This site on a GAF domain-containing protein from Alphaproteobacteria mixes oily and charged chemistry. Helical leucines and aromatic loop residues lie among acidic side chains, beside strands bearing arginine and lysine. A binder has to cover the nonpolar surface without stranding the charges around it.

Target sequence: MTAAKRDLTVQDVADVVALATESADPRQVYRAAERLAAETIGWRLFTVLRYVEPAQAVERLYSSDEAAYPVGGRKPLSKIATPHGAMEHGEAFLAATKDEVRRAFFDHELIFSLGITAILNVPIRHAARRLGTINLCGEEGMYGPAEIVRGRVLAGLLAPTLLMARD

Starting nanobody (VHH): QVQLVESGGGLVRTGGSLRLSCAASGSLSKVNLTKWYRQAPGLQREWIATILSPDSIEYASSVEGRFTGSRENEETVYLYLNNLEPEDTAVYYCEVLDVVTRKSYWGQGTQVTVSS

Modelled complex:
Amino acid sequence: MTAAKRDLTVQDVADVVALATESADPRQVYRAAERLAAETIGWRLFTVLRYVEPAQAVERLYSSDEAAYPVGGRKPLSKIATPHGAMEHGEAFLAATKDEVRRAFFDHELIFSLGITAILNVPIRHAARRLGTINLCGEEGMYGPAEIVRGRVLAGLLAPTLLMARD
Amino acid sequence: QVQLVESGGGLVRTGGSLRLSCAASGSLSKVNLTKWYRQAPGLQREWIATILSPDSIEYASSVEGRFTGSRENEETVYLYLNNLEPEDTAVYYCEVLDVVTRKSYWGQGTQVTVSS
């Protein structure tokens, strides 16, 4: 039985904003986003990636499952599932079904073994620059238009923190 | 009962190369992943690479571009260490995570020493 998702509220946004503006520790902001995403979107795996433009790679900044997906892991842009257009134009990428995940992700066998059958990548951007993604991995049926909108709110809240991640 | 053995360590000069191997024996589920770590004297153990699948490998920034992982077969994984520097001196460990059981298995380590 899947627990019902609750609506995202203005107070939720205000709480994350307070952390993002006051906290010196970006992990506090990522953890707050992780918890809010669990309650309002749903996930079995939650990660935050940044683009490392000089290396043409992504790097994981945050992971809800460090055993399988450790923080600090880098992968070339040529090896990620996110389509070039989504990376350039800020569109969310949704593999909404198990078959879509199988087609899109090289590591789909590992993904399926973790109980994941749907993946939502939400771009984090600033001034039309790509900064990274929030990646929400869950079950078929979890993600649709409402979850994408909620994900975009969370991505916007993380942008200042990602701008500082270069340090 | 899964047992892991690292090998291939040794002494090399700065700029040299080594190939480390991680060989597993025993029963693992088909869905497992291998991680490489290293530990320099007096420091905390550092994760350096994960082989998620033959076509999906992640590296720590400290080794990106110099180290390459590969899977030889279901039981054996390699880590190619290139352009070695004295800072790479450490004991190198492999860990295999059986994703189905969530059990981790560790090798005993292989020493890599990089001289000036």

Numbering is sequential along each chain, not an antibody scheme. Nothing here is measured: the structures are predicted, and every effect on binding is judged from a model's assessment of the interface. Each mutant is built on and compared with the reference, the best design so far. Substitutions are always in the binder.

## Mutant 1: L52H, R102Q

Leu52 in CDR2 rests against target Tyr69 and Leu110, and Arg102 in CDR3 forms a salt bridge with target Asp65. The mutant is expected to be a much weaker binder, with no reliable placement on the target. Losing a hydrophobic contact, an ion pair or both could be responsible.

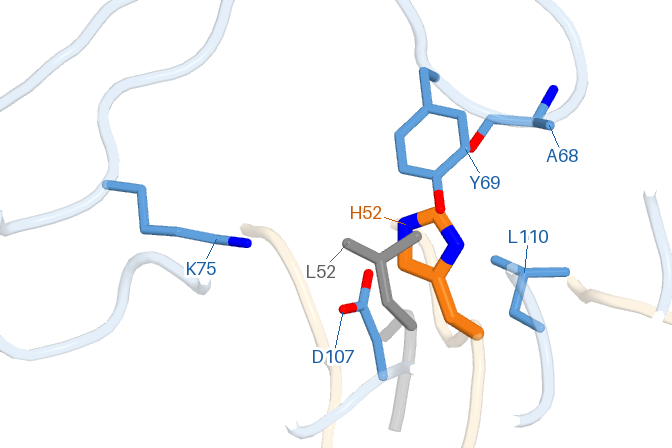
L52H near target Tyr69 and Leu110, with the old side chain gray, the new one orange and target residues blue. The close-ups each come from a single predicted structure, whose polar contacts are dashed; the text goes by what most predictions agree on, which may be fewer bonds.

## Mutant 2: D55Y, V99I

Asp55 in CDR2 touches target Phe106, while Val99 in CDR3 meets target Leu110 and Leu114. Expected binding is about the same, so the reference stays. Tyr55 keeps the Phe106 contact and Ile99 retains only Leu110; the added bulk seems to buy nothing overall.

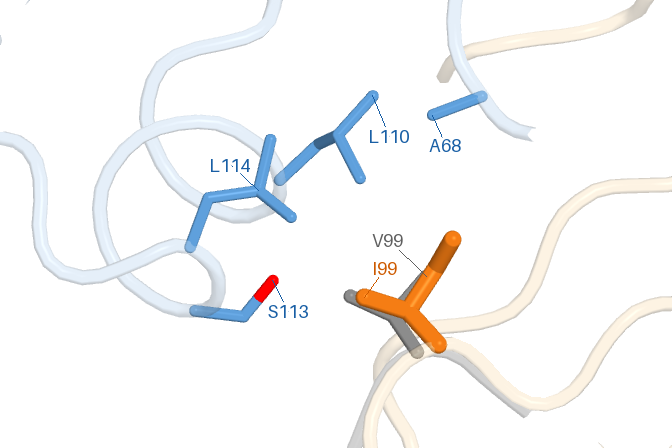
V99I beside target Leu110, Ser113 and Leu114.

## Mutant 3: D55E, L97F

Asp55 lies against target Phe106, and Leu97 in CDR3 against target Ala67. This pair is expected to give a stronger binder and becomes the reference. Glu55 and Phe97 keep the same partners. A longer chain or broader ring may cover them better, but the contacts do not settle it.

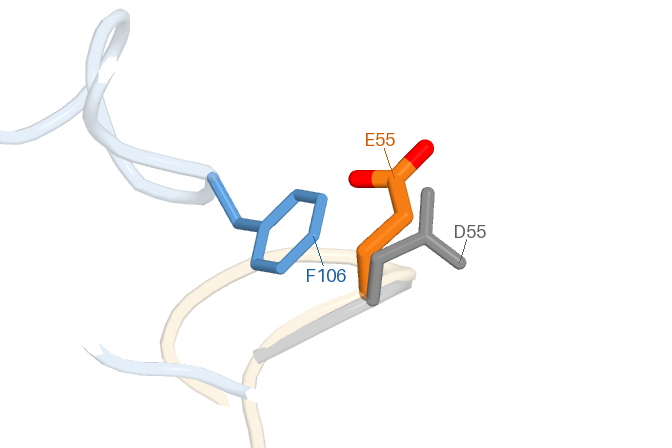
D55E next to target Phe106.

## Mutant 4: L33A, S53V

Leu33 in CDR1 contacts target Ala68 and Leu110, and Ser53 in CDR2 sits against target Asp107. A far weaker binder is expected, and the model finds no dependable binding mode. Alanine may leave a hollow, while valine would offer the aspartate no polar partner.

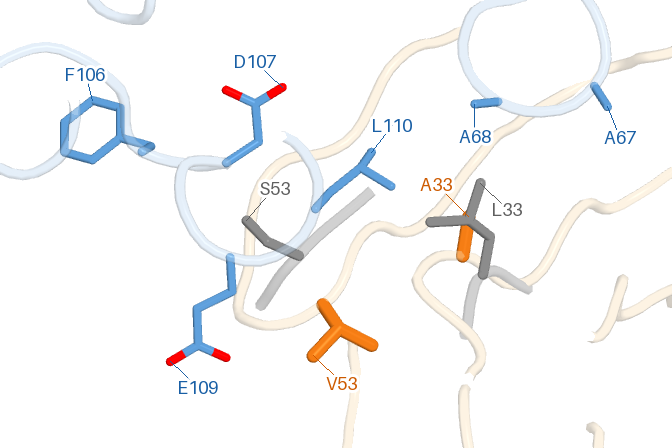
L33A and S53V laid onto the earlier design's pose, near target Ala68, Asp107 and Leu110.

## Mutant 5: S53T, V99L

Ser53 adjoins target Asp107, and Val99 touches target Leu110 and Leu114. The expectation is a much weaker binder, without a trustworthy pose. Each substitution adds only one carbon, which suggests a tight fit at one or both positions.

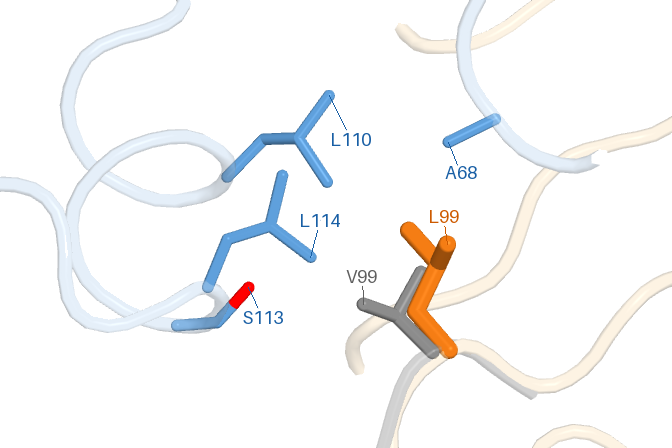
V99L by target Leu110 and Leu114.

## Mutant 6: S56W, Y59L

In CDR2, Ser56 hydrogen-bonds to target Lys75, and the Tyr59 backbone pairs with that of target Arg74. The mutant is expected to be a much stronger binder, and both substitutions carry forward.

Trp56 spreads across target Tyr69, Lys75, Phe106 and Asp107, hydrogen-bonding to the last, while Leu59 preserves the backbone bond. Binder Val31 gains target Glu109 and Leu52 gains target Asp107, though Leu33 loses target Leu110. The indole, a broad face with a hydrogen-bond donor, plausibly suits this mixed patch, but it is not tested alone.

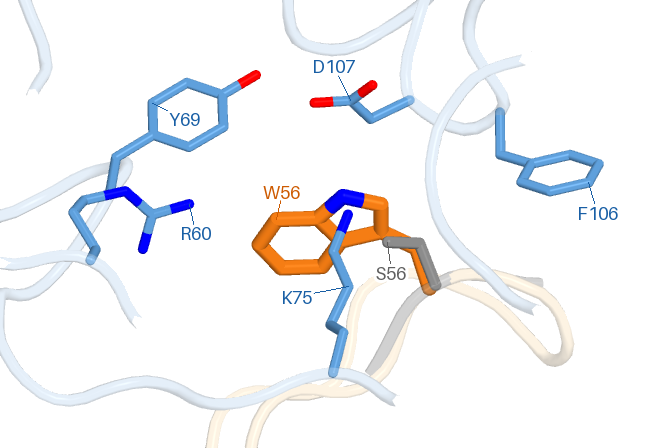
S56W among target Tyr69, Lys75, Phe106 and Asp107.

## Mutant 7: L52Y, E58R, F97Y

Leu52 contacts target Asp107 and Leu110, Glu58 in CDR2 forms a salt bridge with target Arg60, and Phe97 covers target Ala67. Together these are expected to make a far weaker binder, whose placement is uncertain. Repulsion is one likely cause, since Arg58 would face target Arg60 and Lys75.

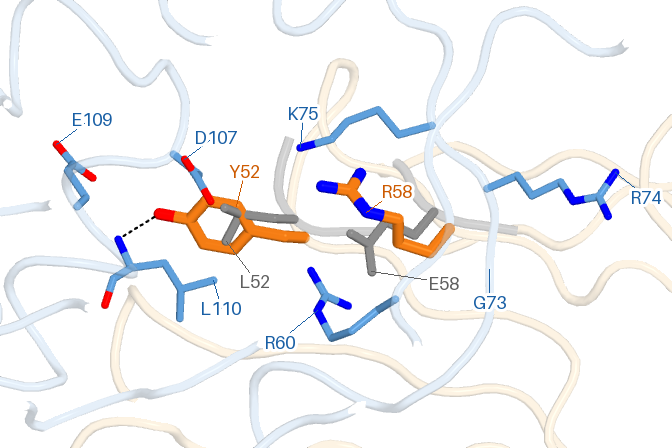
E58R and L52Y near target Arg60, Lys75, Asp107 and Leu110.

## Mutant 8: L33I, K35R, I57V

Leu33 touches target Ala68, Lys35 in CDR1 hydrogen-bonds to the target Ala67 backbone, and Ile57 in CDR2 grazes target Arg74 and Lys75. The result is expected to be a much weaker binder. Ile33 adds target Leu110 and Arg35 keeps the bond, but binder Val31, Trp47 and Leu52 each lose a contact. The altered shapes may nudge the whole binder out of position.

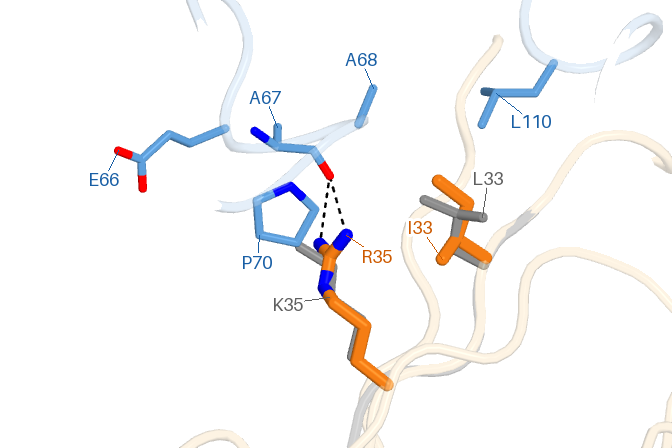
L33I and K35R near target Ala67, Ala68 and Leu110.

## Mutant 9: W56N, L59Y

Trp56 spans target Tyr69, Lys75, Phe106 and Asp107, and Leu59 pairs with the target Arg74 backbone. A much weaker binder is expected. Tyr59 keeps that pairing, and Asn56 hydrogen-bonds to both Lys75 and Asp107 but reaches neither aromatic ring. Polar bonds apparently cannot replace the indole's packing.

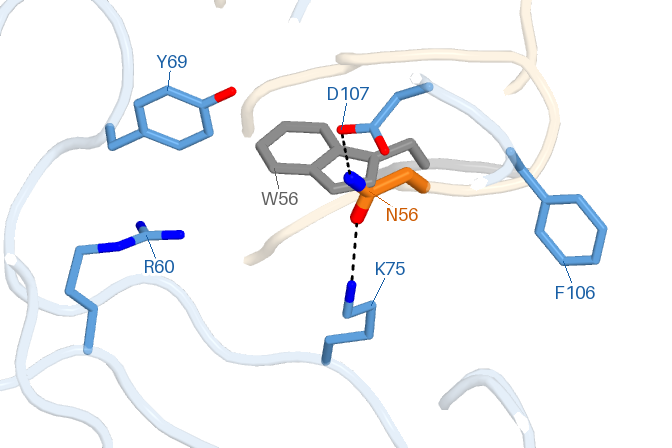
W56N among target Tyr69, Lys75, Phe106 and Asp107.

## Mutant 10: L52Q, F97Y, V99I

Leu52 meets target Asp107 and Leu110, Phe97 target Ala67, and Val99 target Leu110 and Leu114. This combination is expected to be a far weaker binder. Gln52 only brushes Leu110, Tyr97 stays on Ala67, and Ile99 trades Leu114 for target Ser113. Binder Val31 and Glu55 also lose contacts, so thinner packing around the target helix may be the cause.

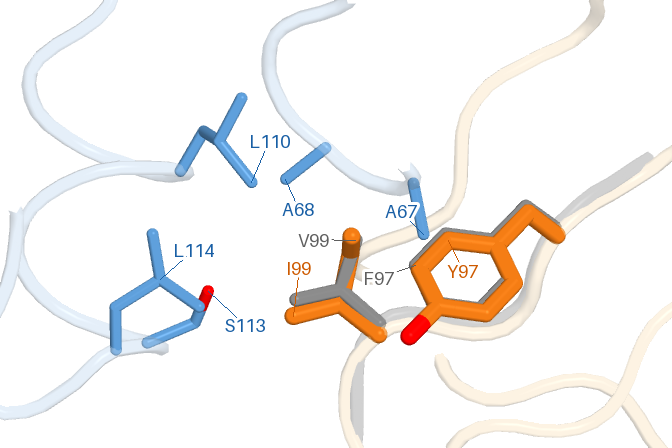
V99I and F97Y near target Ala67, Leu110 and Ser113.

## Mutant 11: L33I, L52F, L59M

Leu33 rests on target Ala68, Leu52 on target Asp107 and Leu110, and Leu59 bonds to the target Arg74 backbone. The model points to a much weaker binder. Ile33 adds Leu110, Phe52 exchanges Asp107 for target Tyr69, and Met59 keeps the backbone bond. Binder Trp56 loses its hydrogen bond, and Trp47 and Glu58 each lose a contact, perhaps through crowding near Leu110.

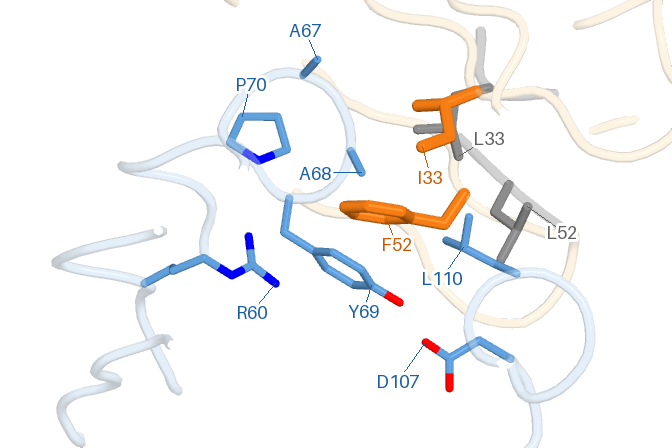
L52F and L33I near target Ala68, Tyr69 and Leu110.

## Mutant 12: V31E, T50S, L59I

Val31 in CDR1 touches target Glu109, Leu110 and Ser113, Thr50 in CDR2 skims target Pro70, and Leu59 pairs with the target Arg74 backbone. The mutant is expected to be neither a stronger nor a weaker binder, and is not kept. Glu31 loses Leu110 and brings like charge close to Glu109. Gains elsewhere, including a backbone bond from binder Ser61 to target Gly72, may compensate.

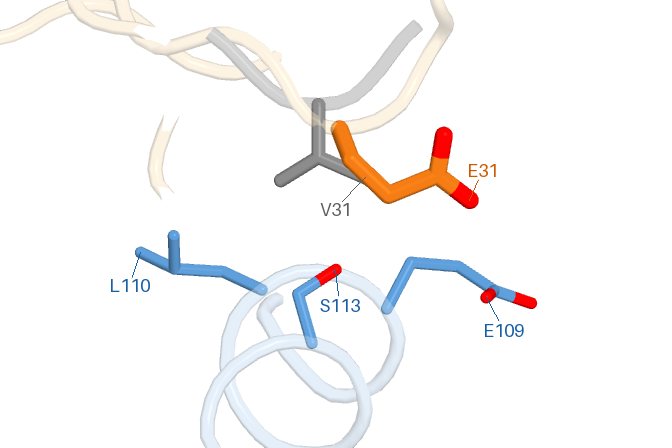
V31E by target Glu109, Leu110 and Ser113.

## Mutant 13: T34F, T50S, L59F

Thr34 in CDR1 has no steady target partner, Thr50 lightly touches target Pro70, and Leu59 bonds to the target Arg74 backbone. A stronger binder is expected, so all three enter the reference. The new residues keep the old roles. Binder Phe97 gains target Ala68, and Trp56 loses its hydrogen bond to target Asp107. These contacts do not explain the gain; the binder's internal packing might.

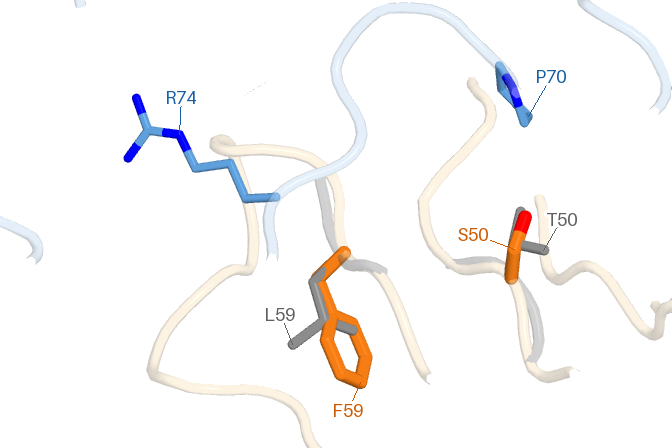
L59F and T50S near target Pro70 and Arg74.

## Mutant 14: L33I, F97Y

Leu33 contacts target Ala68, and Phe97 covers target Ala67 and Ala68. This mutant is expected to be a weaker binder. Ile33 adds target Leu110, but Tyr97 loses Ala68, and the salt bridge from binder Arg102 to target Asp65 disappears. Either the new branching or the new hydroxyl may shift CDR3.

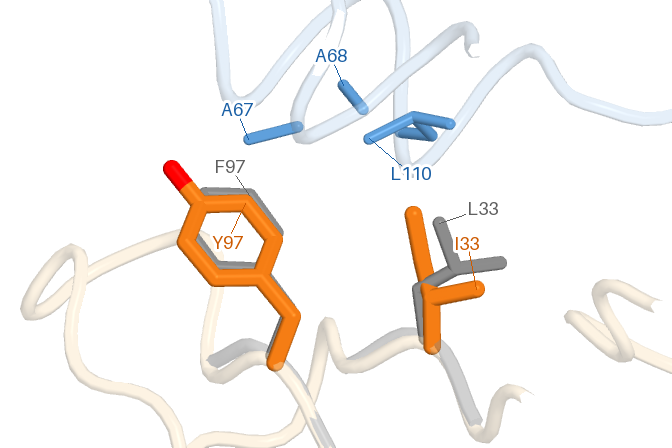
L33I and F97Y near target Ala67, Ala68 and Leu110.

## Mutant 15: W56H, R102H

Trp56 lies against target Tyr69, Phe106 and Asp107, and Arg102 pairs with target Asp65. The expected outcome is a far weaker binder that cannot be placed with confidence. Histidine is smaller than either residue and mostly neutral, so it probably weakens both the aromatic packing and the ion pair.

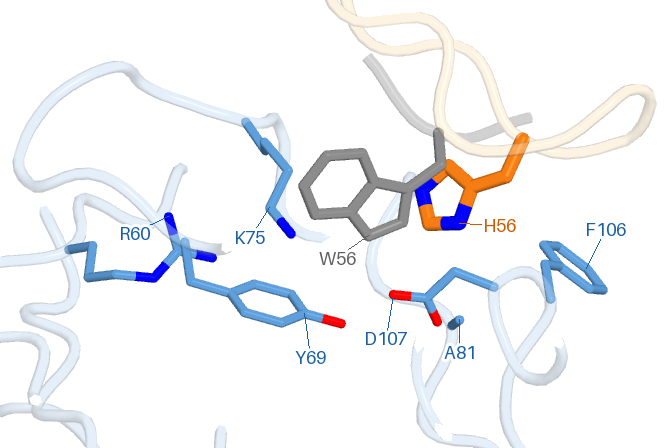
W56H near target Tyr69, Phe106 and Asp107.

## Mutant 16: L52I, F59I

Leu52 touches target Asp107 and Leu110, and Phe59 bonds to the target Arg74 backbone. A much weaker binder is expected. Ile59 keeps the bond, but Ile52 hardly reaches Leu110, and binder Glu58 no longer packs against target Lys75. Leucine's shape may matter as much as its hydrophobicity, though losing the Phe59 ring could contribute.

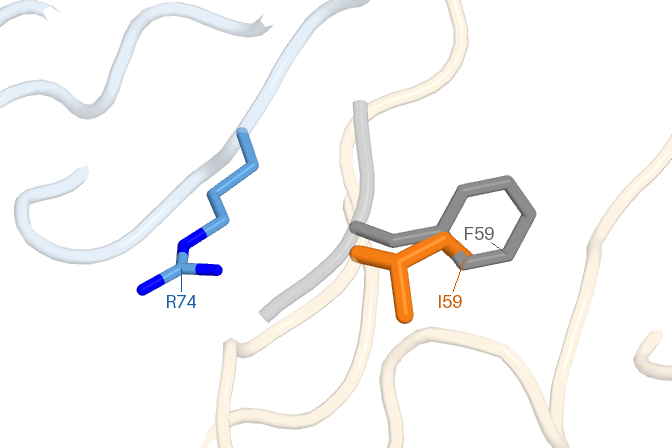
F59I beside target Arg74.

## Mutant 17: S50D, E55M, F59M

Ser50 grazes target Pro70, Glu55 meets target Phe106, and Phe59 pairs with the target Arg74 backbone. The mutant is expected to be a far weaker binder, with no credible pose. Burying a carboxylate near Pro70 is a plausible cost, but the three effects cannot be separated.

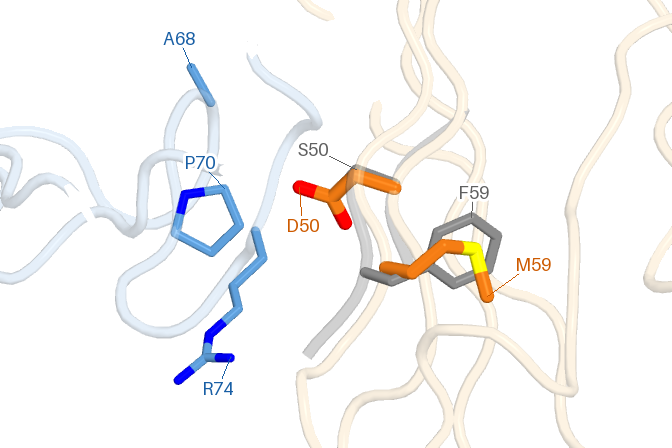
F59M and S50D near target Pro70 and Arg74.

## The final design

Mutant 13 is the best overall, carrying T34F, T50S, D55E, S56W, Y59F and L97F. Its interface is confidently predicted, and it is expected to be a much stronger binder than the start.

Final sequence: QVQLVESGGGLVRTGGSLRLSCAASGSLSKVNLFKWYRQAPGLQREWIASILSPEWIEFASSVEGRFTGSRENEETVYLYLNNLEPEDTAVYYCEVFDVVTRKSYWGQGTQVTVSS

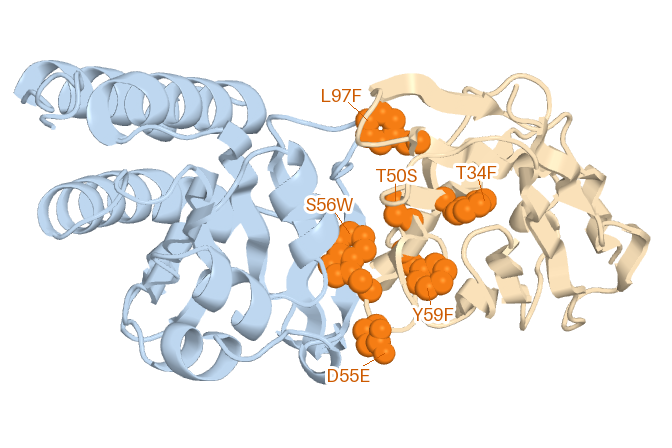
The final complex, with the target pale blue, the binder pale orange and side chains that differ from the start as orange spheres.

## What this target wants

The predictions favor a large aromatic at binder position 56, with tryptophan covering target Tyr69, Phe106 and Asp107. Aliphatic Val31, Leu52 and Val99 surround target Leu110, while Leu33 and Phe97 cover the target's loop alanines, Glu55 rests on target Phe106, and framework Trp47 lies over target Pro70, Gly72 and Gly73.

Complementary charges complete the modelled interface: binder Glu58 with target Arg60 and Lys75, binder Glu64 with target Arg74, and binder Arg102 with target Asp65. Binder Lys35 and position 59 hydrogen-bond to the target backbone. Position 59 does so through its own backbone with varied side chains, and is phenylalanine in the best design.

The predictions argue against replacing Leu52, Leu33 or Ser53, shrinking Trp56, adding a hydroxyl to Phe97, reversing the charge of Glu58 or removing that of Arg102. Because substitutions always come in groups, these are patterns across mutants rather than verdicts on single residues.